# Side-chain swaps in a nanobody against a GntR family regulator

The target is a GntR family transcriptional regulator from Lachnospiraceae, possibly a single domain of it.

Target sequence: MAVINYRDARPIYEQIADHYKQLILSGVMQEDEQMPSVRALAVELATNPNTIQKAYAELTREGFMYTVKGKGNFVAGNPNLMDRKKDELKNRLSEIRKEGAQLGIDMDALWAQTREDN

Starting nanobody, numbered sequentially along the chain: QVQLQESGGGLVQAGGSLRLSCAASGRDFFLLSMGWFRQAPGTEREFVAAIFTLSGNTYYADSVKGRFTISIDKAKNTVYLQMNSLKPEDTAVYYCAASYLLRVEKRAHYWGQGTQVTVSS

Backbone model:
């Protein structure tokens, strides 16, 4: 009765963490929503509590969750969302500029064309 | 993205039974709870019953304990509400809800469109 995808090569805690990250990034889960306790989620997913603890630790380290002592774990207000999107876009732009430069294209001129095509 | 589709509502005499169905389209093993709510005219939506989608554990509002049974068919991603010994005060629009958290009555992330249940005397 495994709910977790064992065909996926990633560790189980990473699959759990990635799923919640996606829900938070997409806006389905919102700031200050309370996460299930480690114990309750471990029971429901039929997995080791340490696996859930690792997933929550990763979410917290990356800024997706915060802990309130004595109260539990909560969804953070996506403080890194825009920064992560900007970094992803910067990387994609860097690869595009490298490709264009290798072909001898004036990438600044090309970029100006995209801004004027409104 | 999860969509919820209710069915099984209708008109029934007091003392009768109905079975509601809620099909969740998509496969998402992190939907941890699903449940039913109801709303009669002029009232706030109220919790009826919920089920933990993986363990099958259930819980109910006091007003329906012993009369209503929630169950799940995990293979079909479908939740059922068997409503027995229906009373006129059970008349309401019944909504299916689903959550990525354990307590759907505290936070539902998806809602169905609702199905009318009318219990006549």
């Amino acid at each position: 009765m495994a709910v977790i995808n064992y065909r996926d090569a990633r560790p189980i805690y990473e699959q759990i963490a990635d799923h919640y990250k996606q829900l938070i990034l997409s806006g389905v889960m919102q700031e200050d929503e309370q996460m299930p306790s480690v114990r309750a989620l471990a029971v429901e997913l039929a997995t080791n509590p340490n696996t859930i603890q690792k997933a929550y630790a990763e979410l917290t380290r990356e800024g997706f969750m915060y802990t309130v002592k004595g109260k539990g774990n909560f969804v953070a207000g996506n403080p890194n969302l825009m920064d992560r999107k900007k970094d992803e876009l910067k990387n994609r732009l860097s690869e595009i500029r490298k490709e264009g430069a290798q072909l001898g294209i004036d990438m600044d001129a090309l970029w100006a064309q995209t801004r004027e095509d409104n | 993205q999860v969509q919820l589709q209710e069915s099984g509502g209708g008109l029934v005499q007091a003392g009768g039974s109905l079975r509601l169905s809620c099909a969740a389209s998509g496969r998402d093993f992190f939907l941890l709870s699903m449940g039913w709510f109801r709303q009669a005219p002029g009232t706030e939506r109220e919790f009826v019953a919920a089920i933990f989608t993986l363990s099958g554990n259930t819980y109910y509002a006091d007003s329906v304990k012993g009369r209503f049974t929630i169950s799940i068919d995990k293979a079909k991603n479908t939740v059922y509400l068997q409503m027995n010994s229906l009373k006129p005060e059970d008349t309401a629009v019944y909504y299916c809800a689903a959550s990525y958290l354990l307590r759907v009555e505290k936070r539902a992330h998806y809602w169905g469109q609702g199905t009318q249940v009318t219990v006549s005397s």

All structures and binding outcomes here are computed predictions, and none has been tested by experiment.

## Step 1: S55L+R107L

For the S55L+R107L variant, the predicted strength of binding shrinks. In the starting nanobody, our reference, S55 in CDR2 hydrogen-bonds to target E44. R107 in CDR3 forms a salt bridge with target E33 and a hydrogen bond to the backbone of target V28. Leucine side chains can make none of these bonds, which may explain why the variant cannot be placed reliably on the target. Neither swap is kept.

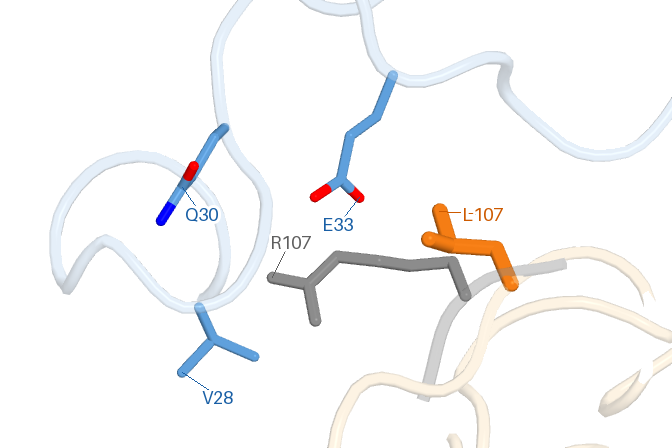
R107L near target V28, Q30 and E33, with the old side chain in gray, the new one in orange and target residues in blue. These views use one predicted model apiece and draw its polar contacts as dashes; the text goes by what most predictions agree on, which may be fewer bonds.

## Step 2: F30L

Predicted binding after F30L is tentatively unchanged. F30 in CDR1 lies against target I16 and H19, whereas the smaller leucine meets target V3. One hydrophobic contact seems to substitute for another, and the reference stays.

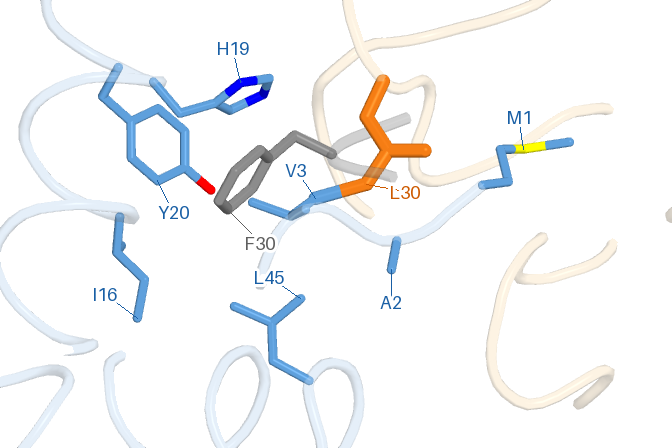
F30L with target V3, I16 and H19.

## Step 3: S55N

Modelled binding after S55N is worse than that of the reference. Serine bonds to target E44 through both backbone and side chain, while the asparagine variant has no dependable bound position. Asparagine can also donate hydrogen bonds, so polarity alone is apparently not enough. Serine's short reach may matter, and S55 remains.

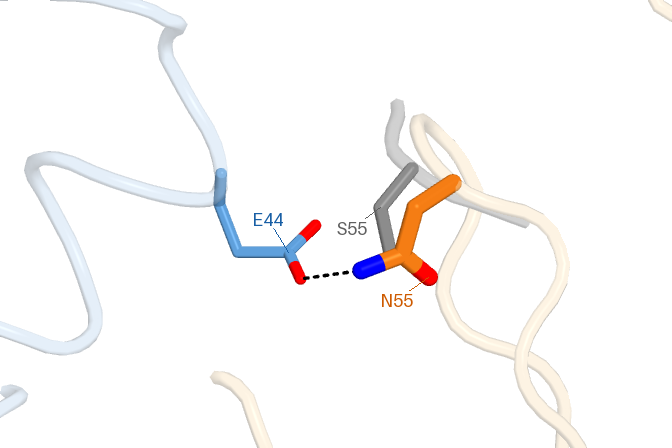
S55N beside target E44.

## Step 4: F52D+L102I

The predicted call on F52D+L102I is that it reduces binding. F52 in CDR2 rests against target E44, and L102 in CDR3 covers target P36, A40 and E44. The variant's placement is uncertain. Aspartate could repel the glutamate, and isoleucine's early branch could fit poorly, but the two effects cannot be separated. Both swaps are dropped.

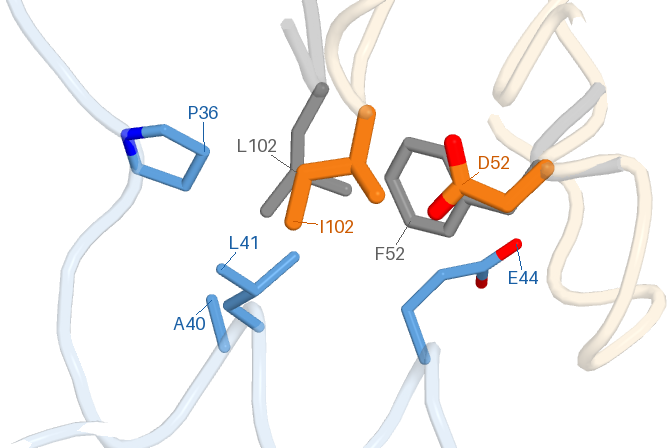
F52D+L102I with target P36, A40, L41 and E44.

## Step 5: F52L+L102G

With F52L+L102G, the expected strength of binding falls, and again no reliable complex emerges. Leucine offers target E44 less surface than the ring does, and glycine removes the side chain covering target P36 and A40. Lost packing is a plausible cause, so the starting design remains the reference.

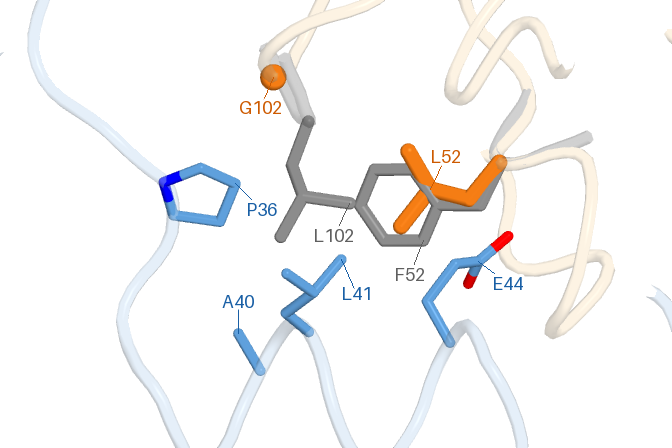
F52L+L102G laid onto the reference pose, with target P36, A40, L41 and E44.

## Step 6: F30L+F52R

Predicted binding after F30L+F52R is tentatively improved. L30 now sits against target H19, Y20 and L45, while the nanobody's F29 picks up target I16 and H19, the former partners of F30. R52 keeps the contact with target E44 and brings a positive charge near that acid. Since F30L alone makes little difference, the gain probably comes from arginine or from the combination. This variant becomes the reference.

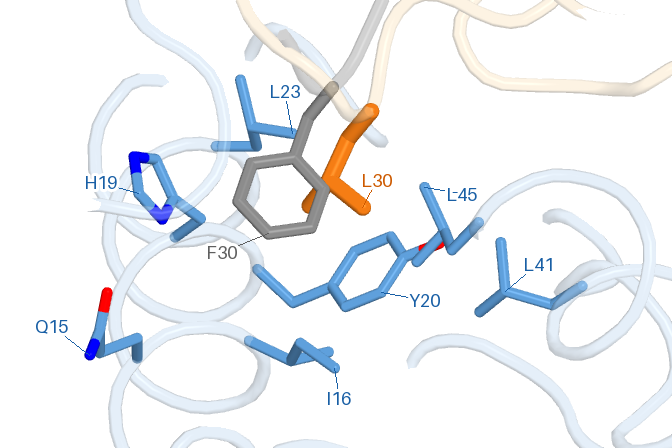
F30L among target I16, H19, Y20 and L45.

## Step 7: L30H

Computed binding after L30H is weaker than that of the reference. Histidine leaves target H19, Y20 and L45 for the target's N-terminus, touching M1 and V3 and hydrogen-bonding to the M1 backbone. The nanobody's F29 loses target V3 and I16, and its L32 loses target L41. New contacts elsewhere apparently do not compensate. The site seems to prefer a nonpolar side chain, and L30 stays.

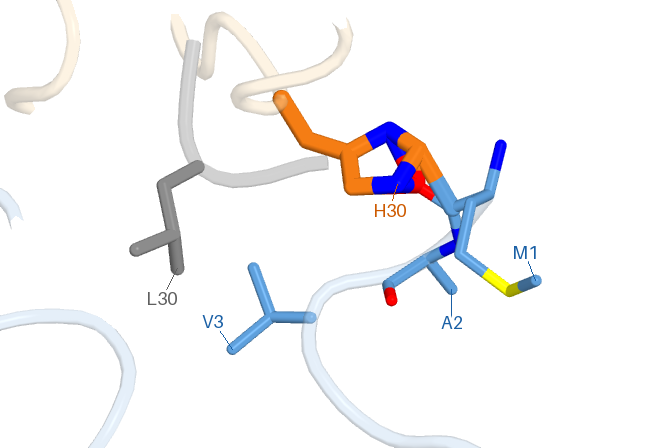
L30H with target M1, A2 and V3, the old binder laid onto the new pose.

## Step 8: R107T+H109R

For R107T+H109R, the prediction is a large drop in binding. In the reference, both CDR3 residues bond to target E33, and H109 also lies against target V28 and M29. The variant has no trustworthy bound arrangement. Threonine is short and uncharged, and an arginine two positions along apparently cannot rescue the site. Neither swap is kept.

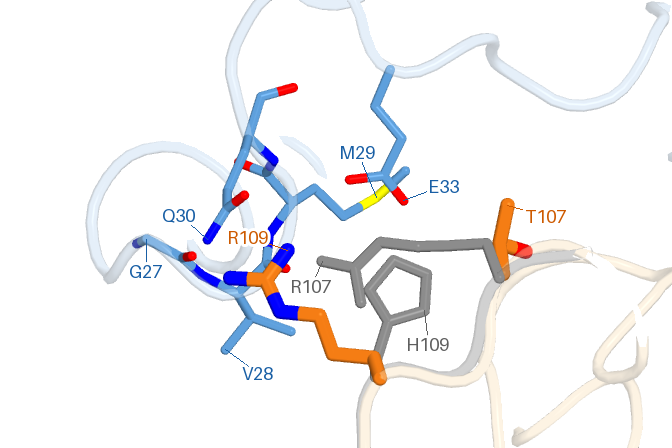
R107T+H109R laid onto the reference pose, with target V28, M29 and E33.

## Step 9: L102N+R107Y

For the L102N+R107Y variant, the predicted strength of binding shrinks sharply. Asparagine puts a polar amide where leucine contacts target A40 and E44, and tyrosine cannot form arginine's salt bridge with target E33. Either could be responsible, and no reliable complex is available to show which. The reference is unchanged.

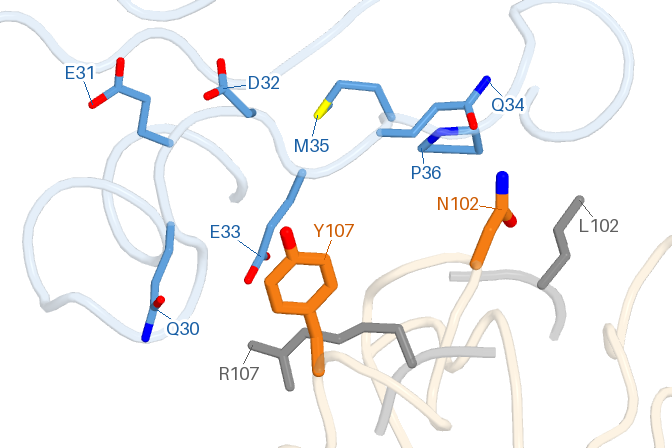
L102N+R107Y near target E33, Q34 and P36.

## Step 10: L31I+L32I

Modelled binding after L31I+L32I is tentatively improved. In CDR1, position 31 has no lasting target contact with either side chain. I32 retains leucine's contacts with target P36 and L41 and adds E44, while the nanobody's L54 gains target A46. Isoleucine branches closer to the backbone, which may suit this surface, though an indirect effect of I31 is also possible. Both swaps enter the reference.

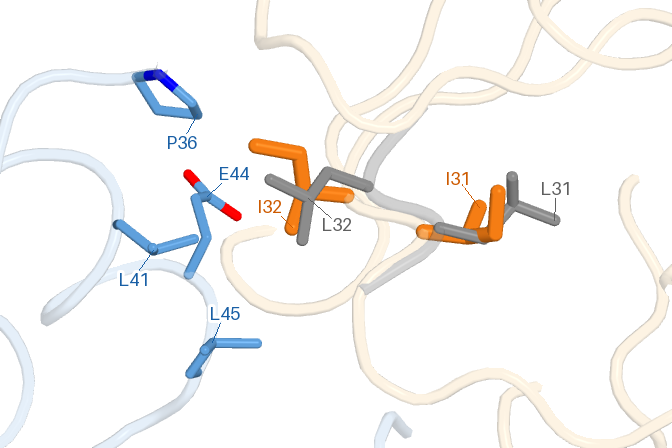
L31I+L32I with target P36, L41, E44 and L45.

## Step 11: L54G

Predicted binding after L54G is far better than that of the reference. L54 in CDR2 leans on target E44, L45 and A46. Glycine gives up that packing but makes a backbone hydrogen bond to target E44, and neighbouring S55 gains one too. Removing the side chain probably lets the loop settle around the glutamate, a reminder that a hydrophobic contact is not always worth keeping. This variant is the new reference.

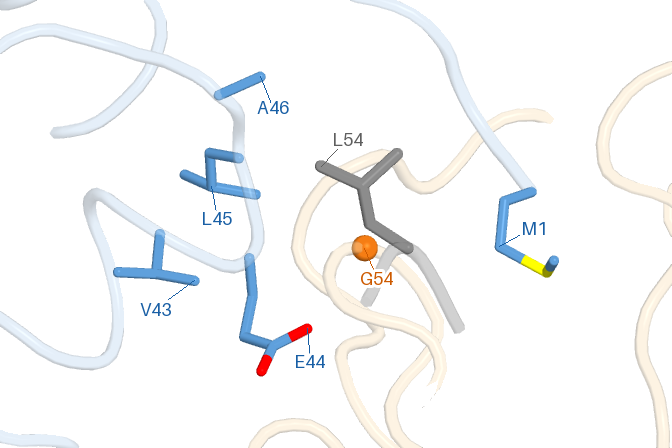
L54G beside target E44, L45 and A46.

## Step 12: L30I+L101F

The computed verdict on L30I+L101F is that it reduces binding. I30 keeps target H19, Y20 and L45 and adds L23. In CDR3, F101 extends leucine's contact with target P36 to M29, E33 and M35. However, the nanobody's D28 loses its packing against target H19, and H109 loses its hydrogen bond to target E33. The extra packing may come at the expense of these neighbours. Both swaps are dropped.

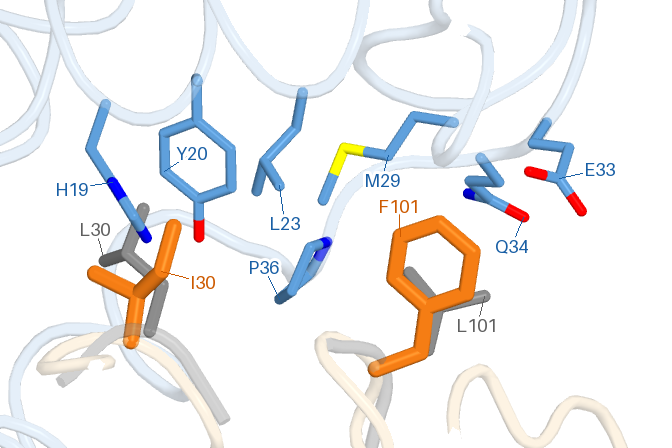
L30I+L101F with target H19, Y20, L23, M29, E33 and P36.

## Step 13: I32L+R52V

With I32L+R52V, the expected strength of binding declines. R52 forms a salt bridge with target E44 in the reference, whereas valine merely touches it. L32 keeps target P36 and L41 but loses E44, and the nanobody's L102 shifts from target P36 and A40 to E44. The missing charge pair is a likely contributor, although neither swap is isolated. I32 and R52 stay.

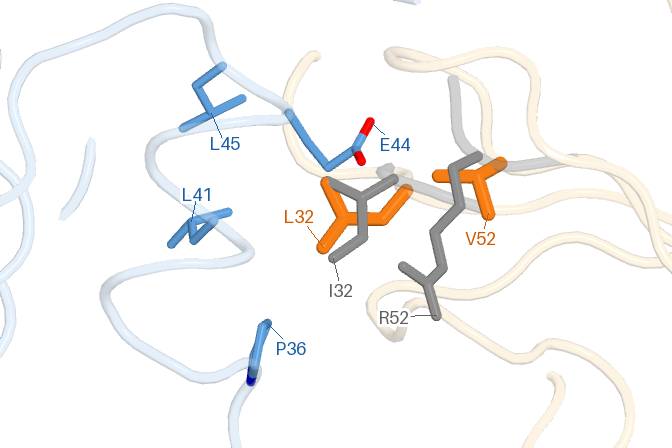
I32L+R52V with target P36, L41, E44 and L45.

## Step 14: F29Y+R107H

Predicted binding after F29Y+R107H is tentatively unchanged. F29 spans target A2, V3, I4, I16 and H19, while tyrosine keeps only V3. H107 gives up the salt bridge and the bond to the target V28 backbone, but hydrogen-bonds to target E33. That bond may soften the loss, yet the contacts do not explain the even result. The reference stays.

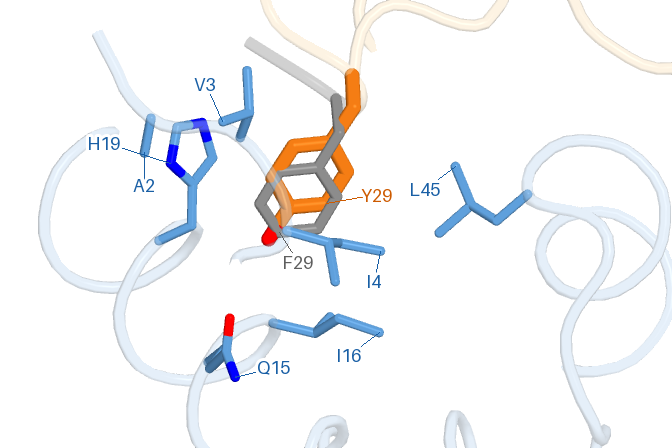
F29Y with target A2, V3, I4, I16 and H19.

## Step 15: D28Y+I31Q

Modelled binding after D28Y+I31Q is far worse than that of the reference. D28 in CDR1 hydrogen-bonds to target H19, whereas tyrosine only grazes target Q22. I31, which touches target M1 in this reference, becomes a glutamine with no stable partner. The nanobody's F29 also loses target I16, and Y100 loses target M29, suggesting a disturbance beyond the swapped sites. Neither swap is kept.

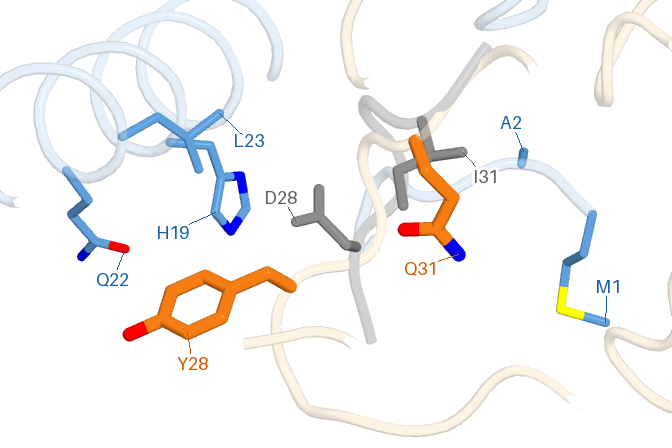
D28Y+I31Q near target M1, H19 and Q22.

## Step 16: L101V+R107K

The predicted call on L101V+R107K is that it leaves binding about the same. The shorter V101 loses target P36 and just brushes E33 and Q34. The nanobody's L102 also loses target P36, while H109 gains packing against target E33. K107 stays against that glutamate without arginine's bonds, though its positive charge may still help. The reference is retained.

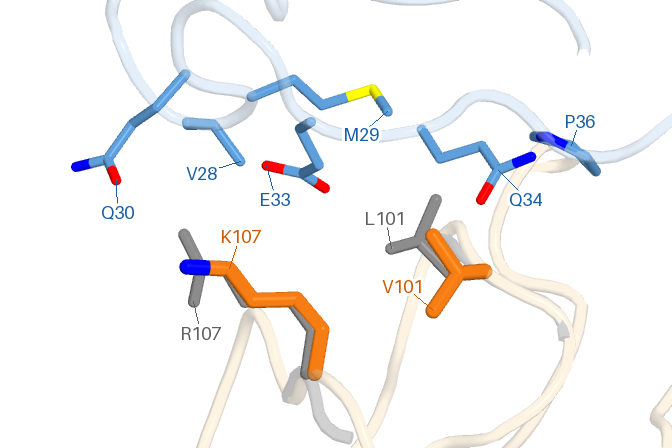
L101V+R107K with target V28, E33, Q34 and P36.

## Step 17: D28F+L30F

For the D28F+L30F variant, the computed strength of binding shrinks. F28 loses the hydrogen bond to target H19 and finds no lasting contact. F30 keeps leucine's partners and adds target I16, which the nanobody's F29 loses. Y100 also loses target M29, and H109 its bond to target E33. The losses at F29 and Y100 echo step 15, hinting that a ring at position 28 unsettles the interface. Both swaps are dropped.

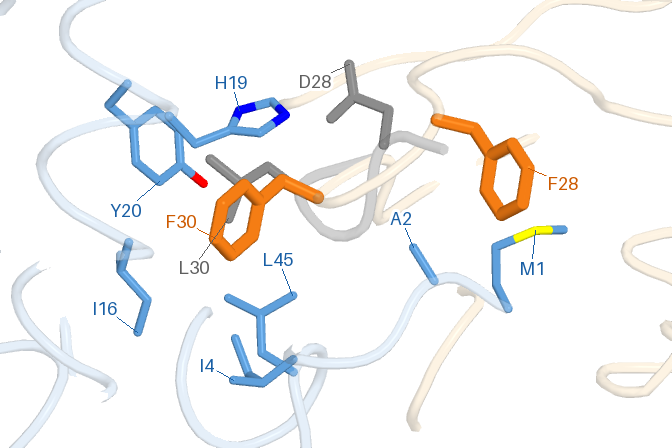
D28F+L30F with target I16, H19, Y20 and L45.

## Step 18: D28T

Predicted binding after D28T is tentatively unchanged. Threonine loses aspartate's hydrogen bond to target H19 and makes no persistent contact, but the nanobody's R27 now hydrogen-bonds to target H19 and Q22. The neighbour appears to compensate, so aspartate itself may be dispensable. D28 stays in the reference.

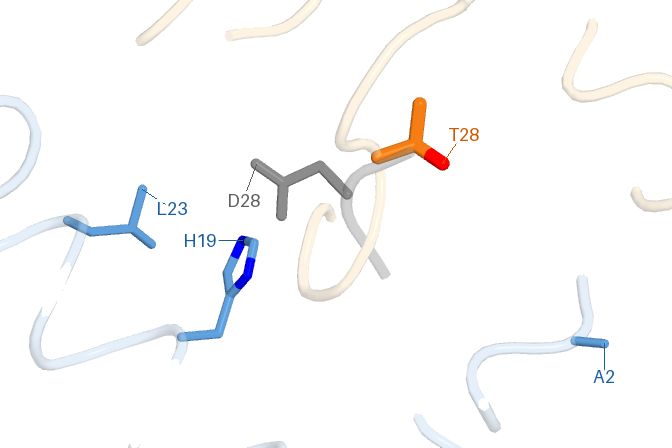
D28T near target A2, H19 and L23.

## What the predictions favor

The best design overall comes from step 11 and carries F30L+L31I+L32I+F52R+L54G. Its interface is modelled with confidence, and its predicted binding is far better than that of the starting nanobody.

Final nanobody: QVQLQESGGGLVQAGGSLRLSCAASGRDFLIISMGWFRQAPGTEREFVAAIRTGSGNTYYADSVKGRFTISIDKAKNTVYLQMNSLKPEDTAVYYCAASYLLRVEKRAHYWGQGTQVTVSS

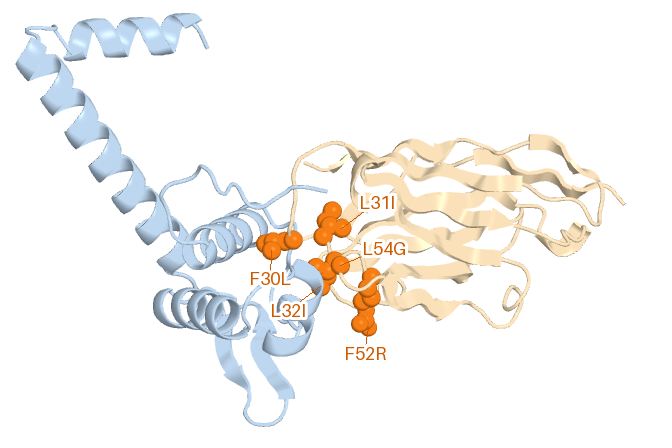
The whole final complex, with the target in pale blue, the nanobody in pale orange and side chains that differ from the start as orange spheres.

Around target E44, the predictions favor a CDR2 with a positive arginine at 52, glycine at 54 and a small hydrogen-bonding serine at 55. Glycine gives the clearest gain from a single swap, apparently by letting the backbone bond to the glutamate.

They favor a hydrophobic CDR1, with F29 against the target's N-terminus and I16, L30 against target H19, Y20 and L45, and I32 against target P36 and L41. I31 accompanies I32, though its own contribution is unresolved. Position 28 accepts a small polar residue, aspartate or threonine.

In CDR3, Y100 covers target L23, V28 and M29, while L101 and L102 meet target P36. R107 and H109 bond to target E33. Variants with lysine or histidine at 107 hold level, so a basic or potentially charged side chain seems suitable there.

The predictions argue against histidine at 30, leucine at 54 and asparagine at 55. On the weaker evidence of paired swaps, they also disfavor aromatic rings at 28, aspartate or valine at 52, replacing L102, and leucine, threonine or tyrosine at 107. Above all, added bulk is a poor trade when it costs the hydrogen bonds to target E33 and E44.